# A helical minibinder against a Bacillus aspartate phosphatase

The starting design is an 80-residue minibinder that lays helices 1 and 3 across a helical face of its target, a response regulator aspartate phosphatase from the Bacillus cereus group. All structures and binding effects here are computed, not measured.

Target: MSEFLSEKHQKVYALRNMIEVYIELKDWKNVNKVMNEAFHFLSIYDVPIAHVQLYGLKAKIFNIRGDYYEYEKNMQKAIEVGVEKKQHRLVAELSYELGNFYNENRSYKLSAKYFKISAENKMD

Starting design: SRSKKRFRELLEKMESIVKKFVYDPDVTAETVAESLLEILKELRPIPDTPEVRVILKFALKFASGSDNPDLLSFLEELLS

In silico complex, binder last:
Amino acid sequence: MSEFLSEKHQKVYALRNMIEVYIELKDWKNVNKVMNEAFHFLSIYDVPIAHVQLYGLKAKIFNIRGDYYEYEKNMQKAIEVGVEKKQHRLVAELSYELGNFYNENRSYKLSAKYFKISAENKMD
Amino acid sequence: SRSKKRFRELLEKMESIVKKFVYDPDVTAETVAESLLEILKELRPIPDTPEVRVILKFALKFASGSDNPDLLSFLEELLS
């Protein structure tokens, strides 16, 4: 992260943090509303870190709510976007988490795939 | 209850100023930090509940990013 935050970074981080507030409050209506606003903002203003983080938050919401199919799908999307936008630290963290998910579910080929991606991105 | 009412007031005011920050080009990060400080001072005594602490931690993250030392000091005292 740069030493100075531009206004577009500050704005989308404010939206991300607001989503985190509503998640803590389990206010799923407002989570969805602010999530849509944040993705709309990112369709106009490129903030790579926040873009990856929002897909990660989407996956977190599904995990909390017990929808593991959508958790998996959104984790994969977060990693895909992170690779595309060269967000190595986030890719490493998300891939490690998804690798653990696959390991716990005995999906060992997928687990190894994502642990490898995680290791490759730690050396950025 | 009074605690629940104050929590809702704080949440609604914070959401409103964040939306203005995002969508109104005349609203700066400094304006948001100043508004948050005023809101928190007006809502004293601020209830010490888990829900309010979530909101105060949001404000702390914003204060750190906006370089507003008055808001930062105020929040650090409340969260100590």

Along binder helix 1, F7 and L11 meet target L25 and Y22, while V18, F21 and V22 gather around target K11 and A14. From helix 3, V54 and F58 cover target V21. Target residues are always labelled as such, and all others are the binder's. Each mutant is made from the best design so far, the template.

## The hydrophobic faces of helices 1 and 3

The predicted outcome of F58I is a loss in target engagement. The helix 3 phenylalanine spans target N17, M18 and V21, whereas isoleucine reaches only the valine. V18 and F62 pick up contacts, apparently too little to replace the ring.

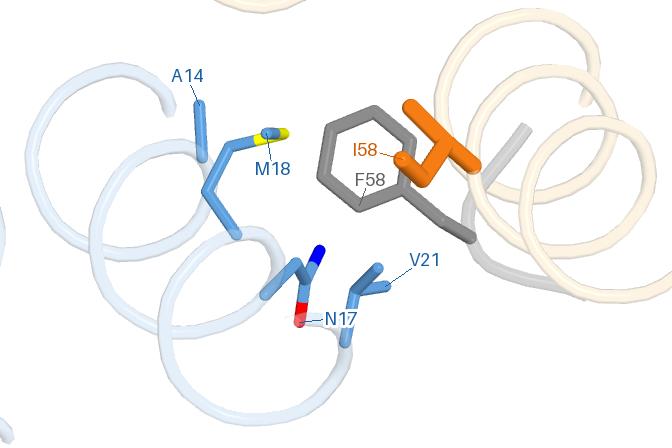
F58I beside target A14, N17, M18 and V21, with the old side chain gray, the new one orange and target residues blue. Throughout, dashed lines are the polar contacts of just the one model drawn; only those that persist from model to model count as bonds in the text.

The F21I mutant is predicted to perform far worse than the template. On helix 1, F21 lies against target Q10, K11 and A14, and with isoleucine the binder has no reliable placement. A short, branched side chain probably cannot cover that patch.

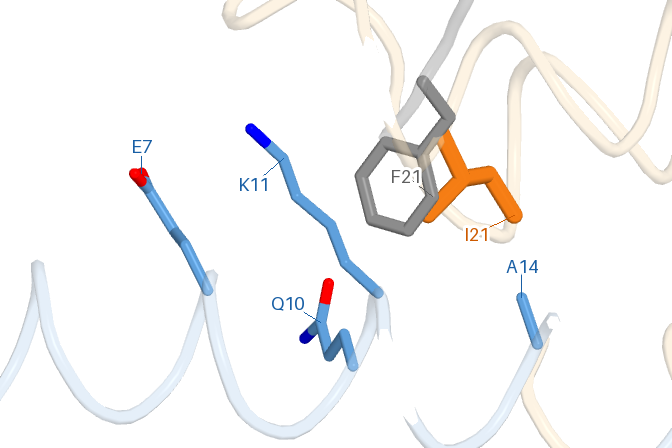
F21I with target E7, Q10, K11 and A14.

The binder bearing V18F, F21L and A29S falls far below the template in the predictions. V18 and F21 normally share target A14, and A29 on helix 2 only grazes target Q10. The mutant has no convincing pose, and the blame cannot be divided.

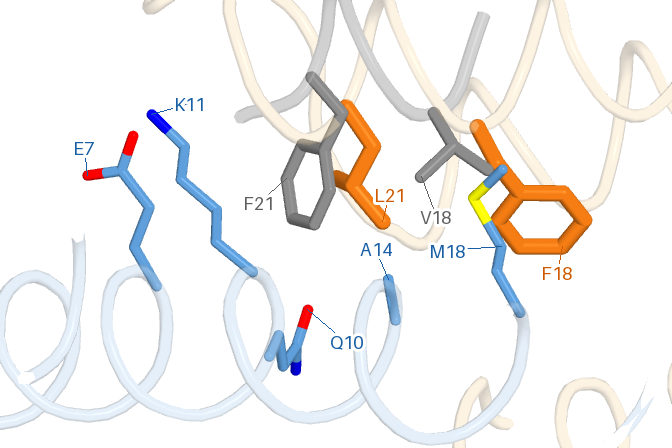
F21L and V18F near target E7, Q10, K11, A14 and M18.

After V22K, predicted affinity is much lower. The helix 1 valine nestles among target K11, L15 and F41. Lysine would put a charge in that largely greasy site, beside another lysine, which may be why docking becomes uncertain.

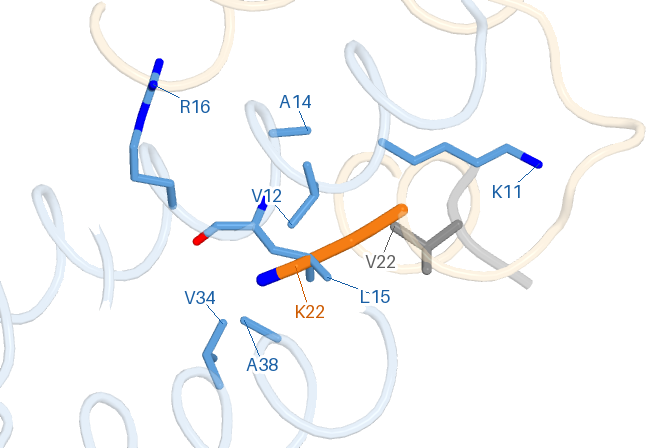
V22K laid onto the template's pose, near target K11, A14, L15 and V34.

For F21L alone, the computed outcome is a large loss. Leucine keeps the hydrophobicity, yet no dependable pose survives. Together with F21I, this suggests that the surface at target Q10, K11 and A14 prefers a flat ring.

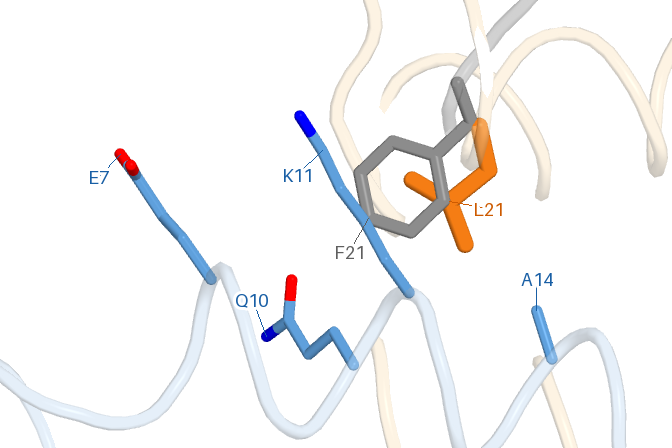
F21L with target E7, Q10, K11 and A14.

The F7K, V18Y and T28S mutant is modelled as far worse than the template. Position 7 trades its contact with target L25 for a salt bridge to target E24, and position 18 moves from target A14 to target N17 and M18. Loop residue 28 makes no steady contact either way. The pose shifts, perhaps to accommodate the tyrosine, and K19 loses its bridge to target E37.

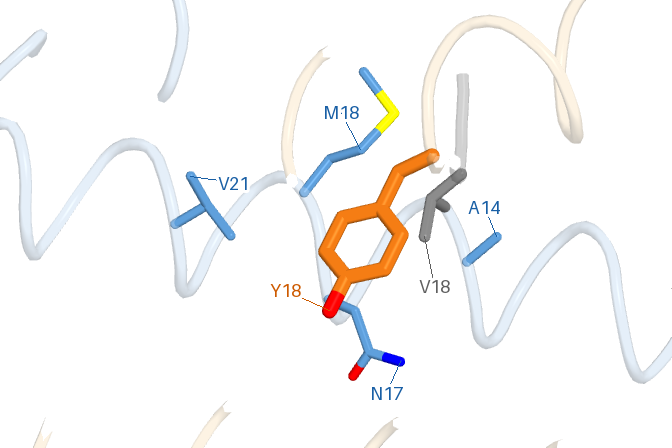
V18Y with target A14, N17, M18 and V21, the old binder laid onto the new pose.

## The polar rim and the adjoining core

The binder bearing Y23R, S66N and D67N outperforms the template in the predictions and replaces it. Y23 only brushes target E37, but arginine forms a salt bridge there, taking over from K19. On helix 3, N66 rests against target Q10 and hydrogen-bonds to it, where serine has no lasting contact. Loop residue 67 stays free. Either new interaction could explain the gain.

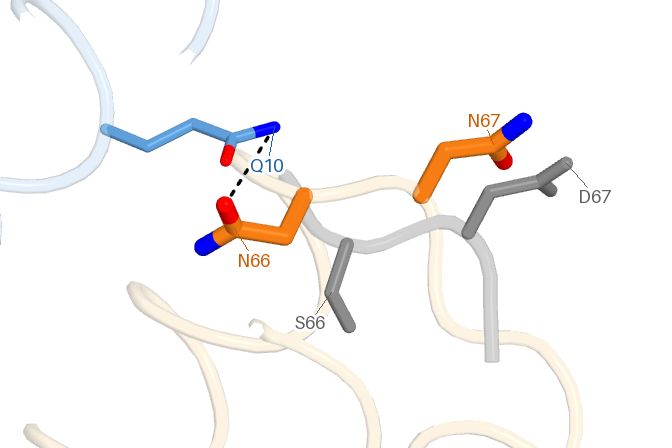
S66N and D67N with target Q10.

After V18L, F58I and N66D, expected affinity is much lower. The original residues engage target A14, the patch around target M18, and target Q10, respectively, and the mutant cannot be placed reliably. F58I is unfavorable alone, but the others' share is unknown.

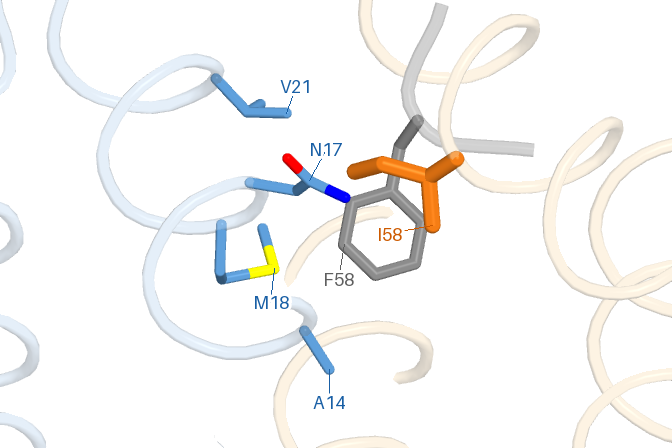
F58I in the triple mutant, with target A14, N17, M18 and V21.

The modelled outcome of M14Q is a loss. Methionine reaches from helix 1 to target M18 and V21, while glutamine keeps only the former. A polar amide probably suits this nonpolar patch less well.

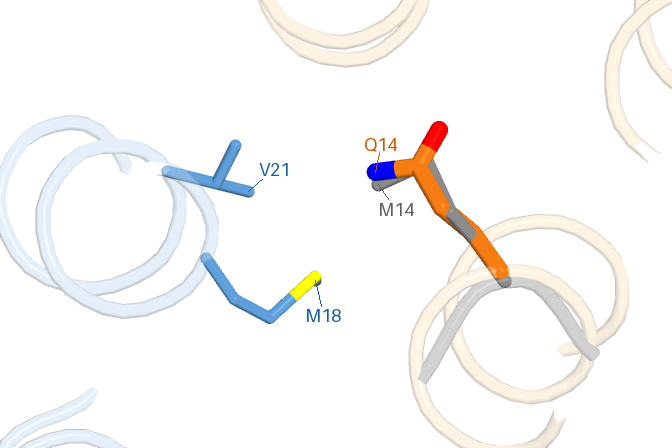
M14Q with target M18 and V21.

## Along helix 3

The V54I mutant is predicted to perform on par with the template. Isoleucine keeps valine's contacts with target V21, E24 and L25, so an extra methyl seems to fit. K57 loses its bridge to target E24 and N66 releases target Q10, without evident net cost. The template keeps valine.

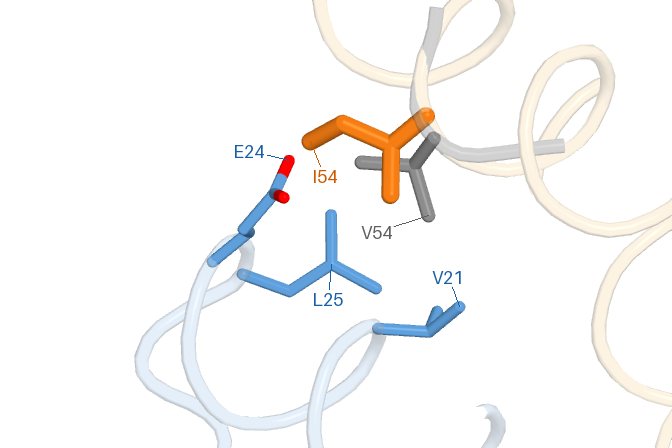
V54I with target V21, E24 and L25.

The binder bearing K57N behaves like the template in the calculations. The shorter, neutral asparagine gives up the salt bridge to target E24, which suggests that this pair contributes little. Lysine stays.

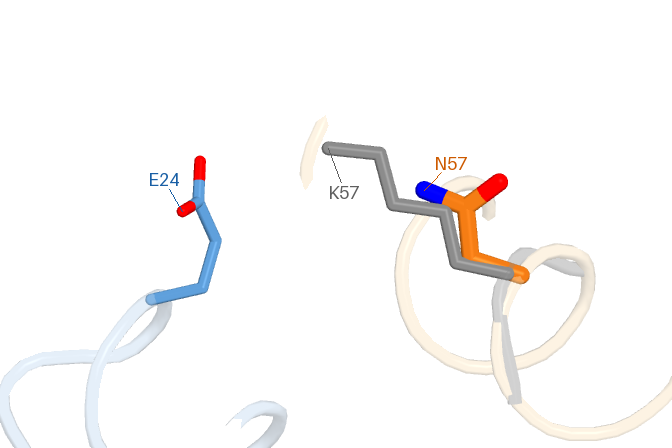
K57N with target E24.

After F62Y, predicted affinity is about the same. Phenylalanine skims target A14 and tyrosine skims target N17, while V18 gains target L15. The ring seems peripheral enough to tolerate a hydroxyl, but the mutation is not kept.

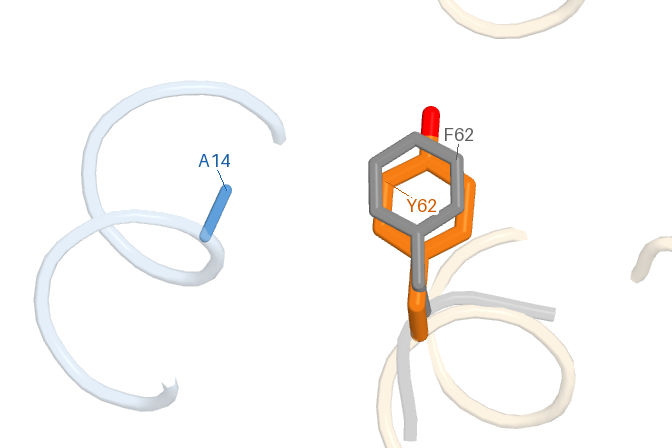
F62Y with target A14.

## Helix 1 and its neighbors

The computed outcome of E15Y, F21D and V54E is a large loss. E15 normally hydrogen-bonds to target Y22 and pairs with target K33, a salt bridge tyrosine cannot make. The other two mutations put carboxylates into hydrophobic contacts. No trustworthy pose remains, and any of the three could be responsible.

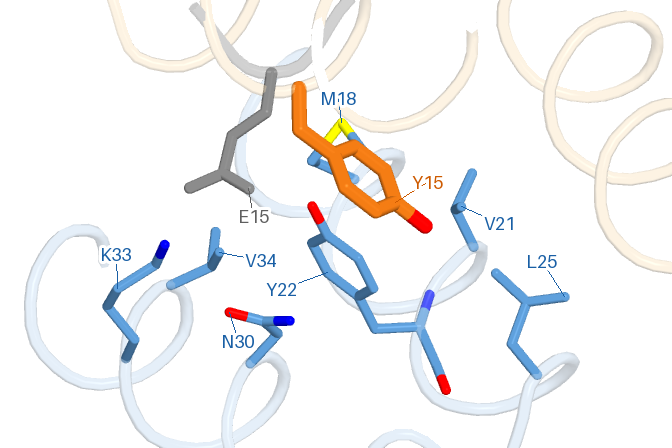
E15Y laid onto the template's pose, near target M18, Y22, N30 and K33.

The K19L mutant is predicted to perform better than the template and is carried forward. With R23 holding target E37, K19 has no salt bridge and still sits near the positive target K33. Leucine removes that likely repulsion and settles against target E37, presumably along its aliphatic portion.

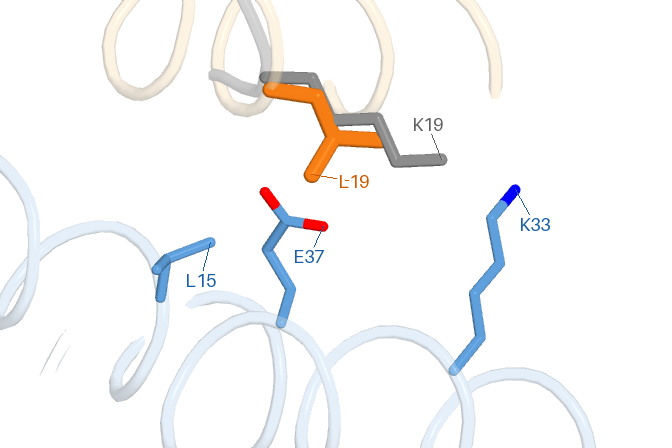
K19L with target L15, K33 and E37.

The binder bearing L11A, F21Y and V54Y falls far short of the template in the models. A11 keeps target Y22 but loses target L25. Y21 hydrogen-bonds to target Q10 but leaves target A14, and Y54 retains only target E24. M14 and F58 both lose target V21, so disrupted central packing is a plausible cause.

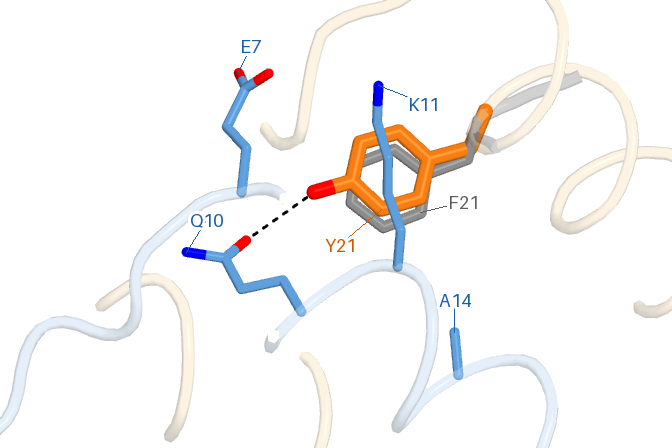
F21Y with target E7, Q10, K11 and A14.

## The two ends of the interface

After G65M, computed affinity is essentially unchanged. Methionine extends from helix 3 to target L5 and Y13, where glycine has no steady partner. The contacts do not explain why this brings no gain, and glycine stays.

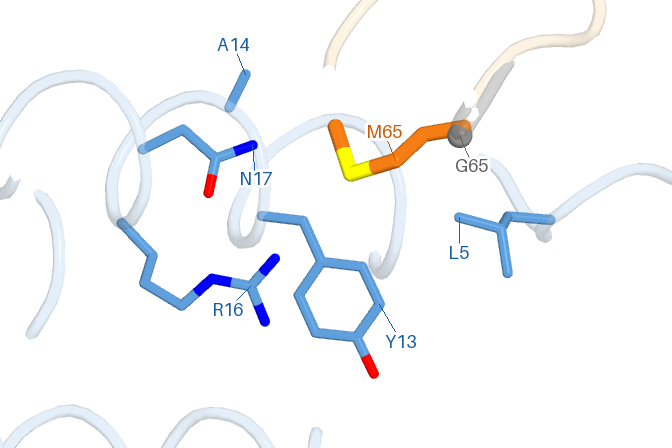
G65M with target L5, Y13, A14, R16 and N17.

The predicted outcome of F21Y, A29E and K61L is a loss. Y21 keeps target K11 and A14, adding a backbone hydrogen bond with the former, but loses target Q10, as does position 29. L61 cannot make lysine's salt bridge to target E20 and only grazes target N17. L11, F62 and N66 also shed contacts, so no single cause stands out.

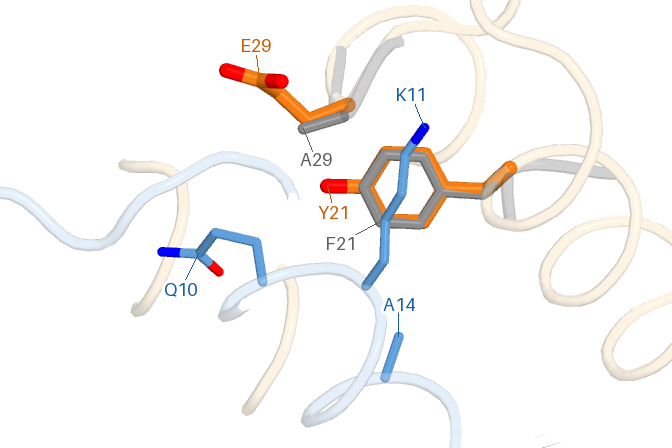
F21Y and A29E with target Q10, K11 and A14.

The F7R, L11K and V54L mutant is expected to perform worse than the template. Positions 7 and 11 both lose target L25, although K11 keeps target Y22 and takes over R8's bridge to target D27. L54 and M14 both come away from target V21. Exchanging salt bridges apparently does not repay the lost hydrophobic cover.

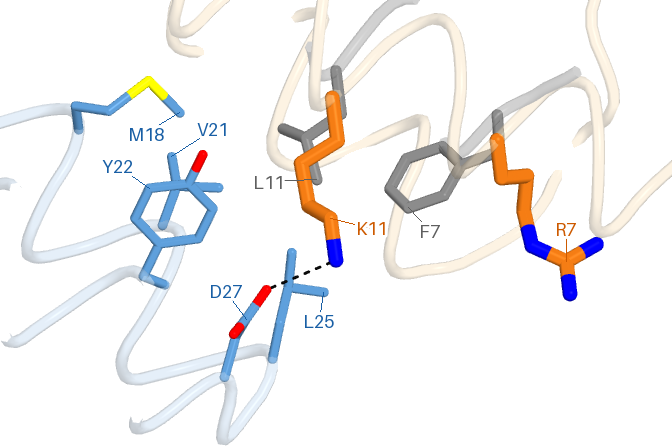
L11K and F7R with target M18, V21, Y22, L25 and D27.

The binder bearing P69E is predicted to perform like the template. Neither side chain at this helix 4 position has a stable target contact, which fits the neutral result. Proline stays.

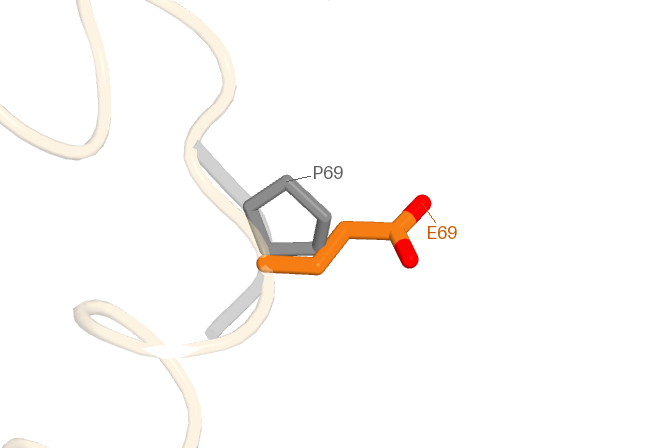
P69E, with no target residue close enough to draw.

## What this surface wants

The best design overall carries K19L, Y23R, S66N and D67N. It is predicted to bind better than the start, with a confidently modelled interface.

Final design: SRSKKRFRELLEKMESIVLKFVRDPDVTAETVAESLLEILKELRPIPDTPEVRVILKFALKFASGNNNPDLLSFLEELLS

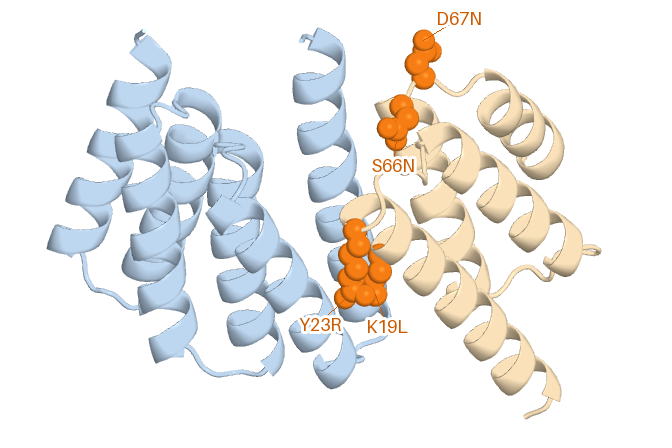
The final complex, with the target pale blue, the binder pale orange and side chains that differ from the start as orange spheres.

The predictions favor a closely fitted hydrophobic core: phenylalanine at 21 against target Q10, K11 and A14, a nonpolar residue such as valine at 22, and M14 and F58 over target M18 and V21. Position 54 accepts valine or isoleucine. Keeping F7, L11, E15, V18 and K61 looks prudent, although they change only in combined mutants.

At the rim, the predictions favor leucine over an unpaired lysine at 19, and the combination that brings R23 to target E37 and N66 to target Q10. The K57 salt bridge appears dispensable, and the mutations at 62, 65 and 69 offer no predicted gain. The models argue against replacing the rings at 21 and 58 with branched side chains, putting polar or charged groups into the core, and leaving a lone positive charge beside target K33.